Designing a Small Helical Binder for a Bacterial Flavodoxin

How can a small, water-soluble protein grip a site made mostly of loops, where oily aromatic rings lie close to polar and positively charged side chains? The rings offer surface to bury, but polar groups covered along with them give up their water. This was the problem posed by a bacterial flavodoxin. Every structure and every shift in binding described here came from computation, and none was checked by experiment.

Target sequence: MNHAVVYLTKTGHSKKIASAIASALSLSALDIKTRPAIGEVDLLFIVGGLYGKQSDPMMLEFVKGLSPKQIKKAVLVTSSANGSLKQAAVRTALESRGIQVAPEEYCCKGSFLFFFLGHPNSEEIEGAVSFSKSFLTRD

Starting binder, 66 residues in four helices: DEDEKLFSKYNPKEMVESYRKFFKKNPGYSKEQQLEIAYAVIYLMLGGDEEKAKKLFKRFKKVLNQ

The site centered on a target loop comprising Phe112, Leu113, Phe114, Phe115 and Phe116, with the target's Lys53, Ala81, Asn82, Ser84, Lys109 and His119 also in reach. Each variant was made from the current lead, at first the starting binder, and compared with it. All changes were made in the binder.

1. With serine 18 changed to tryptophan, affinity was estimated to be far lower than that of the current lead. Ser18, in helix 2, had rested against the target's Phe115 and hydrogen-bonded to the backbone of Phe116. The variant could not be placed reliably, suggesting that the indole was too bulky for a spot so near the target's main chain.

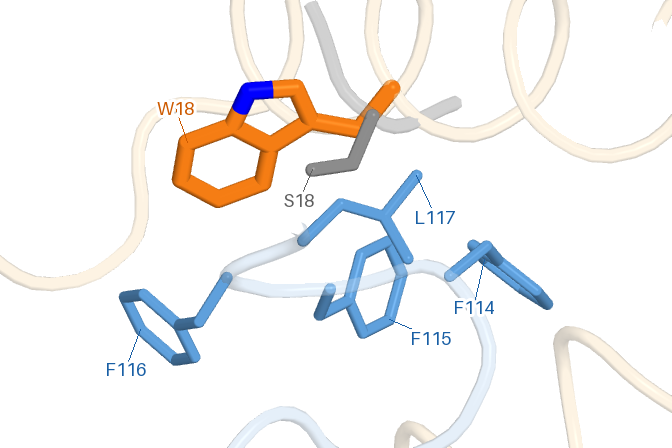
Serine 18 to tryptophan beside target residues Phe114 to Leu117, with the old side chain gray, the new one orange and the target blue. The close-ups each come from a single predicted structure, whose polar contacts are dashed; a bond that most other predictions lack is treated as absent in the text.

2. Changing leucine 6 to glutamate and glutamate 17 to aspartate was a predicted gain for binding. In helix 1, Leu6 had made no lasting contact, whereas Glu6 formed a salt bridge with the target's Lys53. Position 17 engaged the target in neither form, and the binder's Tyr10 lost its hydrogen bond to the target's Asn82. The new charge pair was a plausible cause, although neither change was tested alone. Both were carried forward.

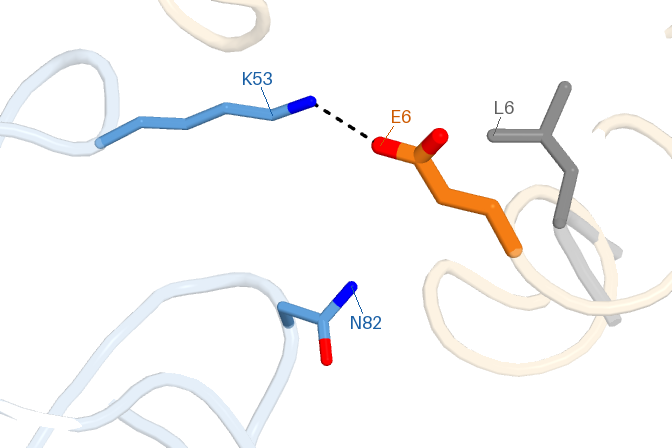
Leucine 6 to glutamate, with the target's Lys53 and Asn82.

3. Leucine 46 to glutamate gave a large loss in computed affinity. Leu46, in helix 3, had only grazed the target's Lys53, and the variant had no dependable docked arrangement. So faint a contact explained little. Perhaps the leucine supported the binder's own fold, which a carboxylate could unsettle even with a lysine nearby.

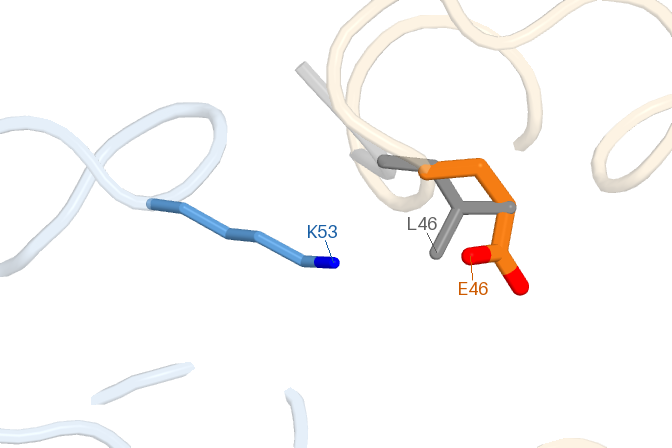
Leucine 46 to glutamate, with the target's Lys53.

4. With phenylalanine 22 changed to leucine and lysine 52 to arginine, modelled binding was weaker than the current lead's. Leu22 still met the target's Phe114, and Arg52 kept a positive charge near the target's Lys53. Elsewhere, the binder's Ser18 gained contact with Phe114, and its Met45 a backbone hydrogen bond to the target's Gly52. However, the binder's Tyr19 left Phe114, and its Glu14 and Ser18 lost their hydrogen bonds to the target's His119 and Phe116 backbone, respectively. Helix 2 seemed to have shifted, but neither change could be singled out.

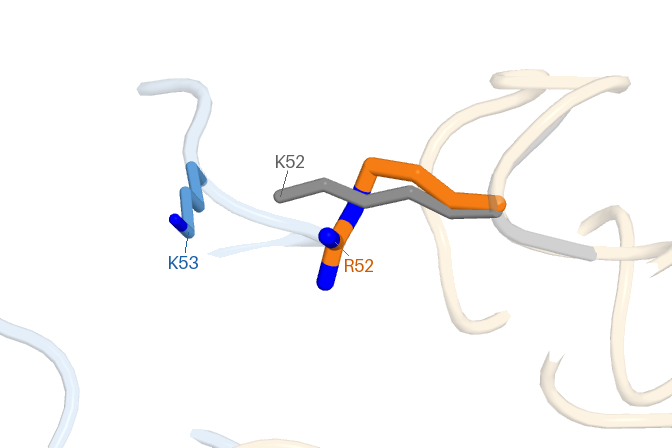
Lysine 52 to arginine near the target's Lys53, with the old binder laid onto the new pose.

5. With tyrosine 10 changed to glutamate, the binder was predicted to fall far short of the current lead. Tyr10, in helix 1, had nestled against the target's Ala81, Asn82 and Phe116. The variant's position on the target was uncertain; probably a flexible, charged side chain could not replace the broad ring.

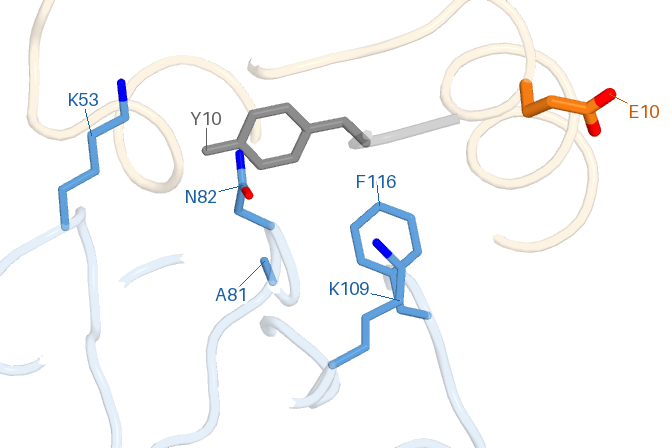
Tyrosine 10 to glutamate, laid onto the earlier pose near the target's Ala81, Asn82 and Phe116.

6. For tyrosine 19 to serine together with leucine 46 to aspartate, estimated affinity was far lower. No trustworthy complex emerged. Serine removed a helix 2 ring that had lain against the target's Phe114, while aspartate again put an acid at position 46, near the target's Lys53. Either could have been responsible, and variant 3 suggested that the acid might suffice.

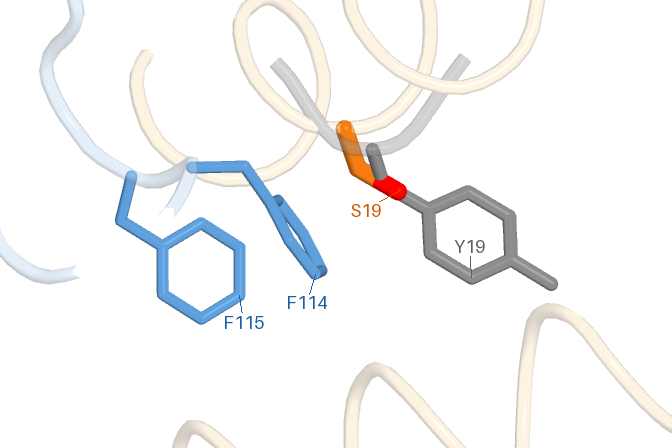
Tyrosine 19 to serine, with the target's Phe114 and Phe115.

7. Leucine 44 to glutamate was a large predicted loss for binding. Leu44, in helix 3, had covered the target's Phe112, and the variant found no convincing way to dock. A carboxylate is costly to strip of water, and a phenyl ring likely offered little in return.

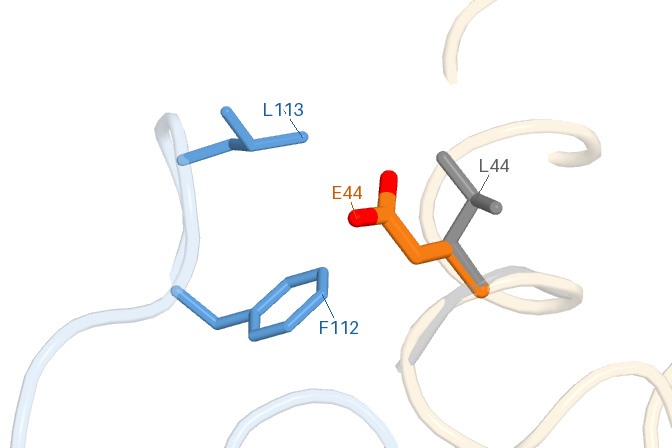
Leucine 44 to glutamate, laid onto the earlier pose beside the target's Phe112 and Leu113.

8. Lysine 9 to proline brought a steep fall in computed affinity. Lys9 had lain along the target's Asn82 and Ser84 and made a backbone hydrogen bond with Lys109. The variant's placement was unreliable. Proline has a short reach and constrains the backbone, so it may have sacrificed contact and strained helix 1.

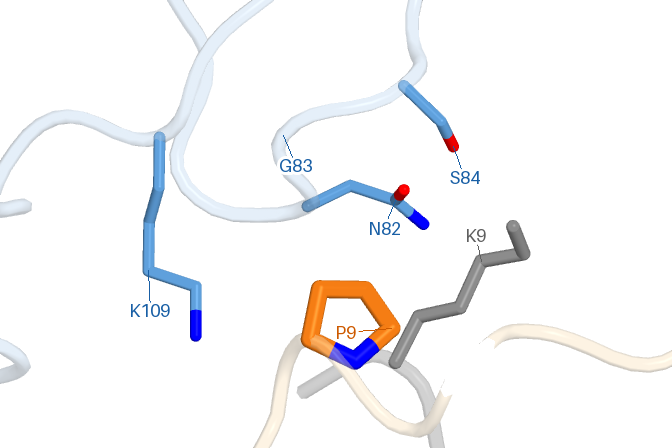
Lysine 9 to proline, with the target's Asn82, Gly83, Ser84 and Lys109.

9. When tyrosine 10 to glutamate was combined with methionine 15 to phenylalanine, modelled binding was much weaker, with no well-defined complex. Met15, in helix 2, had touched the target's Phe115 and Phe116, next to the binder's Tyr10. Since Glu10 alone had fared similarly, the result showed only that Phe15 did not rescue it.

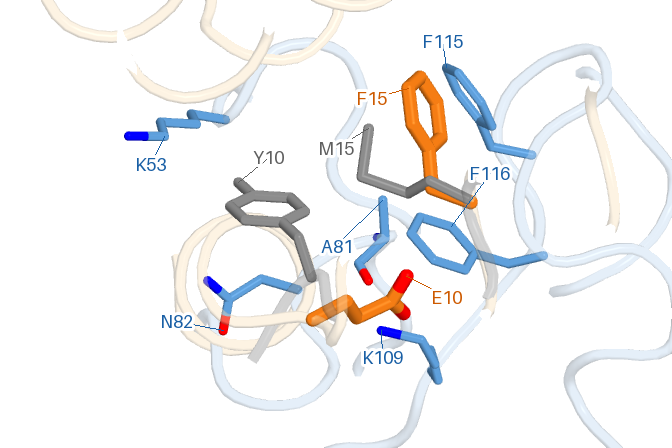
Tyrosine 10 to glutamate and methionine 15 to phenylalanine, laid onto the earlier pose near the target's Ala81, Asn82, Phe115 and Phe116.

10. With glutamate 6 changed to tryptophan, the binder was expected to underperform the current lead by a wide margin, and its docking was unresolved. Tryptophan could not form the salt bridge to the target's Lys53. Yet the original leucine had lacked that bridge too, so the indole's bulk probably added to the cost.

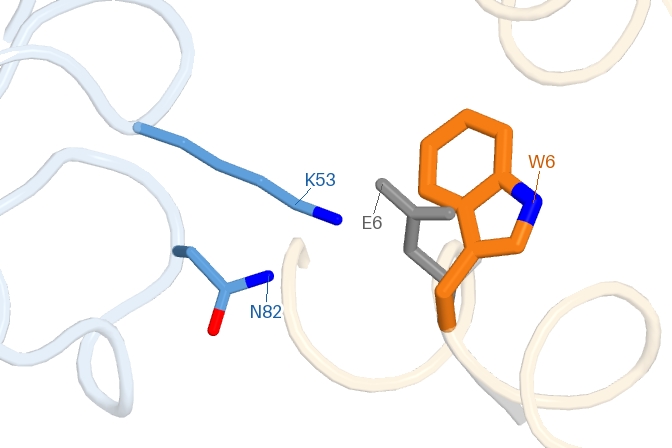
Glutamate 6 to tryptophan, with the target's Lys53 and Asn82.

11. The tyrosine 10 to histidine variant had a far lower estimated affinity. Like the glutamate version, it could not be positioned with any certainty. Histidine is aromatic but smaller and more polar, suggesting that the target's Ala81, Asn82 and Phe116 favored a larger, more hydrophobic face.

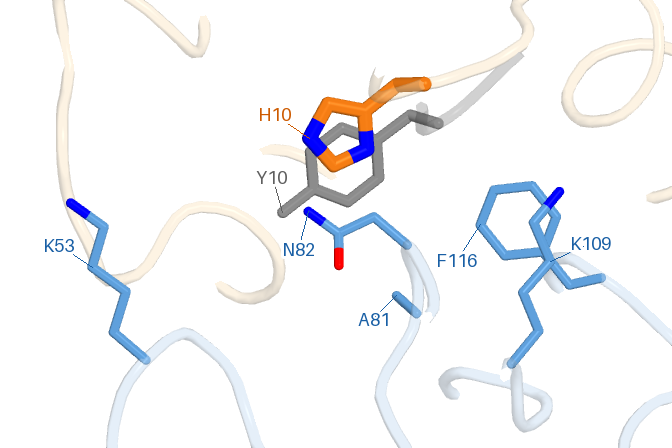
Tyrosine 10 to histidine, with the target's Ala81, Asn82 and Phe116.

12. Serine 18 to aspartate was a predicted gain for binding. Asp18 preserved serine's contact with the target's Phe115 and its hydrogen bond to the Phe116 backbone. The partners were unchanged, but a compact carboxylate may accept a bond from a backbone amide more strongly than a hydroxyl does, without tryptophan's crowding. This variant became the current lead.

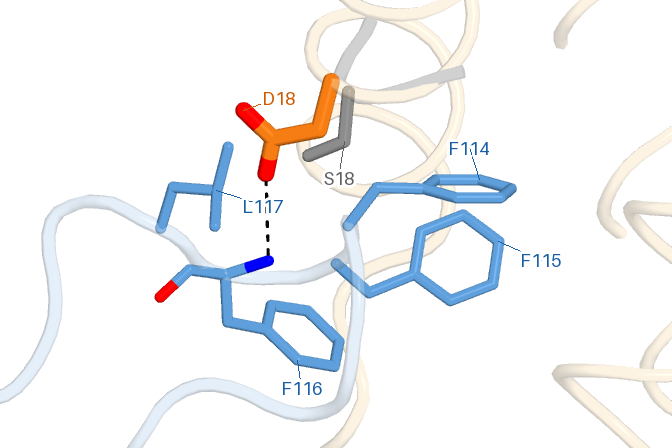
Serine 18 to aspartate, with target residues Phe114 to Leu117.

13. Tyrosine 39 to phenylalanine with arginine 59 to leucine left computed affinity about the same. These positions, in helices 3 and 4, made no persistent target contact before or after. The binder's Met45 lost touch with the target's Phe116, at no evident cost. Neither change was kept.

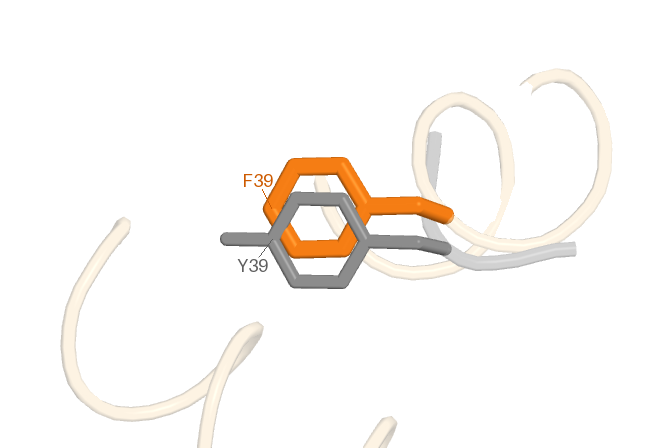
Tyrosine 39 to phenylalanine, with no target residue close enough to draw.

14. For leucine 56 to phenylalanine, modelled binding was on par with the current lead's. Neither side chain engaged the target from this helix 4 position, so the ring added no interface. The binder's Met45 again parted from the target's Phe116, and the lead stood.

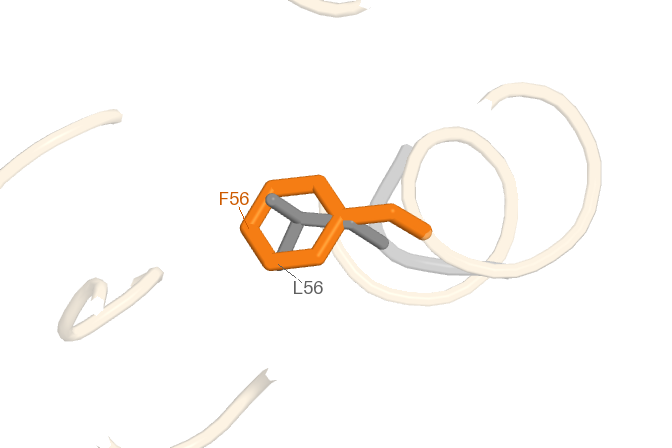
Leucine 56 to phenylalanine, with no target residue in range.

15. With glutamate 51 changed to lysine, the binder was predicted to roughly match the current lead. This helix 4 position had no regular target partner with either charge, which probably explained the indifference. Glu51 stayed.

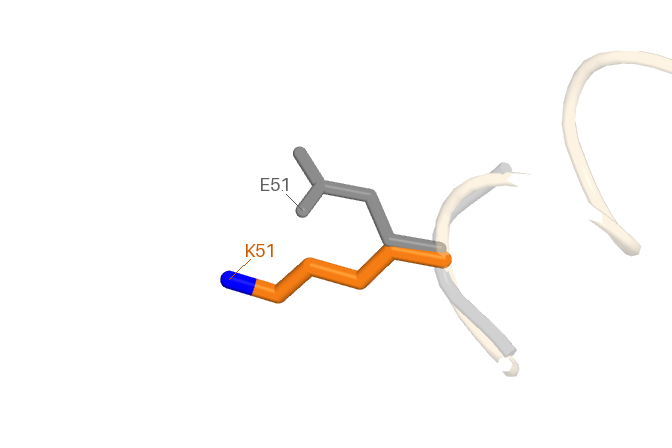
Glutamate 51 to lysine, too far from the target for any of its residues to appear.

16. The isoleucine 42 to valine variant had an estimated affinity close to the current lead's. Both branched, nonpolar side chains reached the target's Phe115 from helix 3, so the extra carbon appeared dispensable. Ile42 was retained.

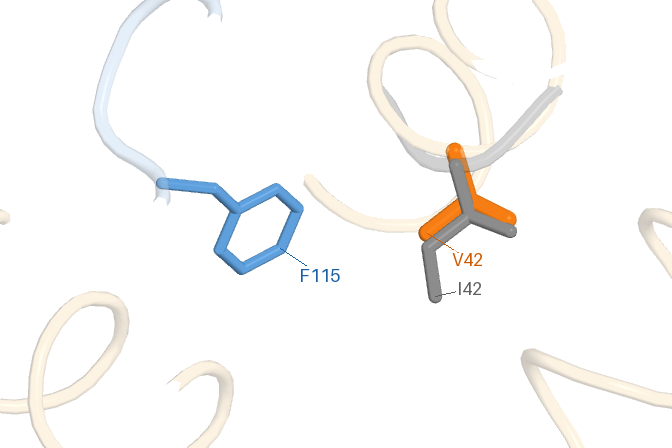
Isoleucine 42 to valine, with the target's Phe115.

17. Lysine 9 to proline, now made in the lead carrying Asp18, was a predicted loss for binding, though milder than before. Pro9 kept the contact with the target's Asn82 and the backbone hydrogen bond to Lys109, but no longer reached Ser84. The salt bridge from the binder's Glu6 to the target's Lys53 also disappeared, consistent with a disturbed helix 1.

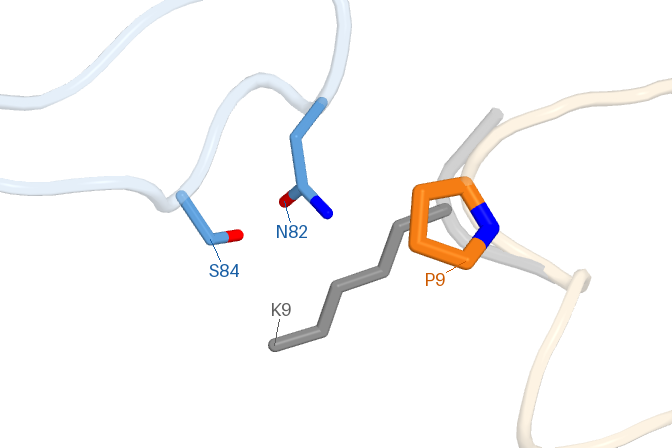
Lysine 9 to proline, with the target's Asn82 and Ser84.

18. Asparagine 11 to glutamine gave a gain in computed affinity. From the loop between helices 1 and 2, Asn11 had just brushed the target's Phe116; the longer Gln11 brushed Lys109 as well. Meanwhile the binder's Met45 lost contact with Phe116. These marginal differences did not clearly explain the gain. The change was carried forward.

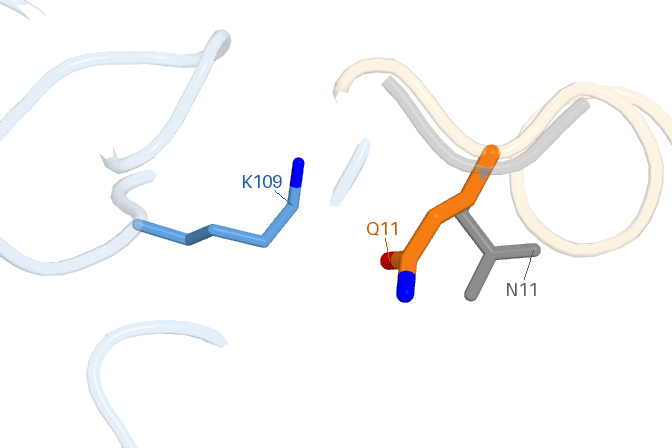
Asparagine 11 to glutamine, with the target's Lys109.

19. With glutamate 51 changed to lysine in the lead carrying Gln11, modelled binding was on par with that lead's. As before, neither residue held a contact with the target, and the change was not adopted.

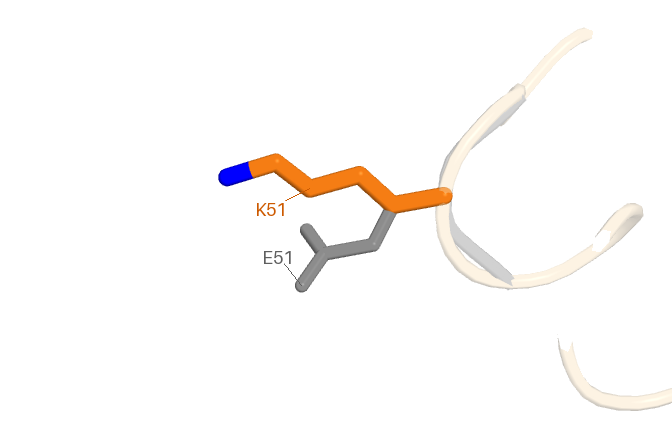
Glutamate 51 to lysine, with no target residue near enough to show.

The best design overall was variant 18, carrying Glu6, Gln11, Asp17 and Asp18. Its interface was modelled with confidence, and it was predicted to bind far better than the starting binder.

Final sequence: DEDEKEFSKYQPKEMVDDYRKFFKKNPGYSKEQQLEIAYAVIYLMLGGDEEKAKKLFKRFKKVLNQ

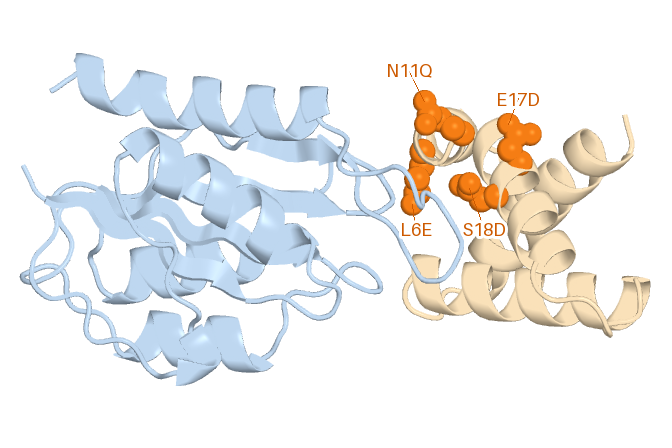
The final complex, with the target pale blue, the binder pale orange and the side chains that differ from the start as orange spheres.

For this target, the predictions favored a hydrophobic cradle around the phenylalanine-rich loop. The binder's Val41 spanned the target's Phe112 to Phe115, while its Leu44 and Met45 met Phe112. The binder's Tyr19, Phe22 and Ile37 surrounded the target's Phe114, and its Met15, Ile42 and Phe60 lined Phe115. Several of these were never varied alone, so their roles rested on modelled contacts. Binder position 10 favored tyrosine's broad ring, and position 42 accepted valine.

Around that cradle, the predictions favored well-placed polar groups on the binder: a compact hydrogen-bond acceptor at 18 for the target's Phe116 backbone, glutamate at 6 facing Lys53, lysine at 9 along Asn82 and Ser84, and glutamine at 11. The binder's Glu14, though untested, bonded to the target's His119. The predictions disfavored tryptophan at binder positions 6 or 18, proline at 9, histidine at 10, and acids at 10, 44 or 46. Changes at 39, 51, 56 and 59, away from the interface, offered no predicted benefit.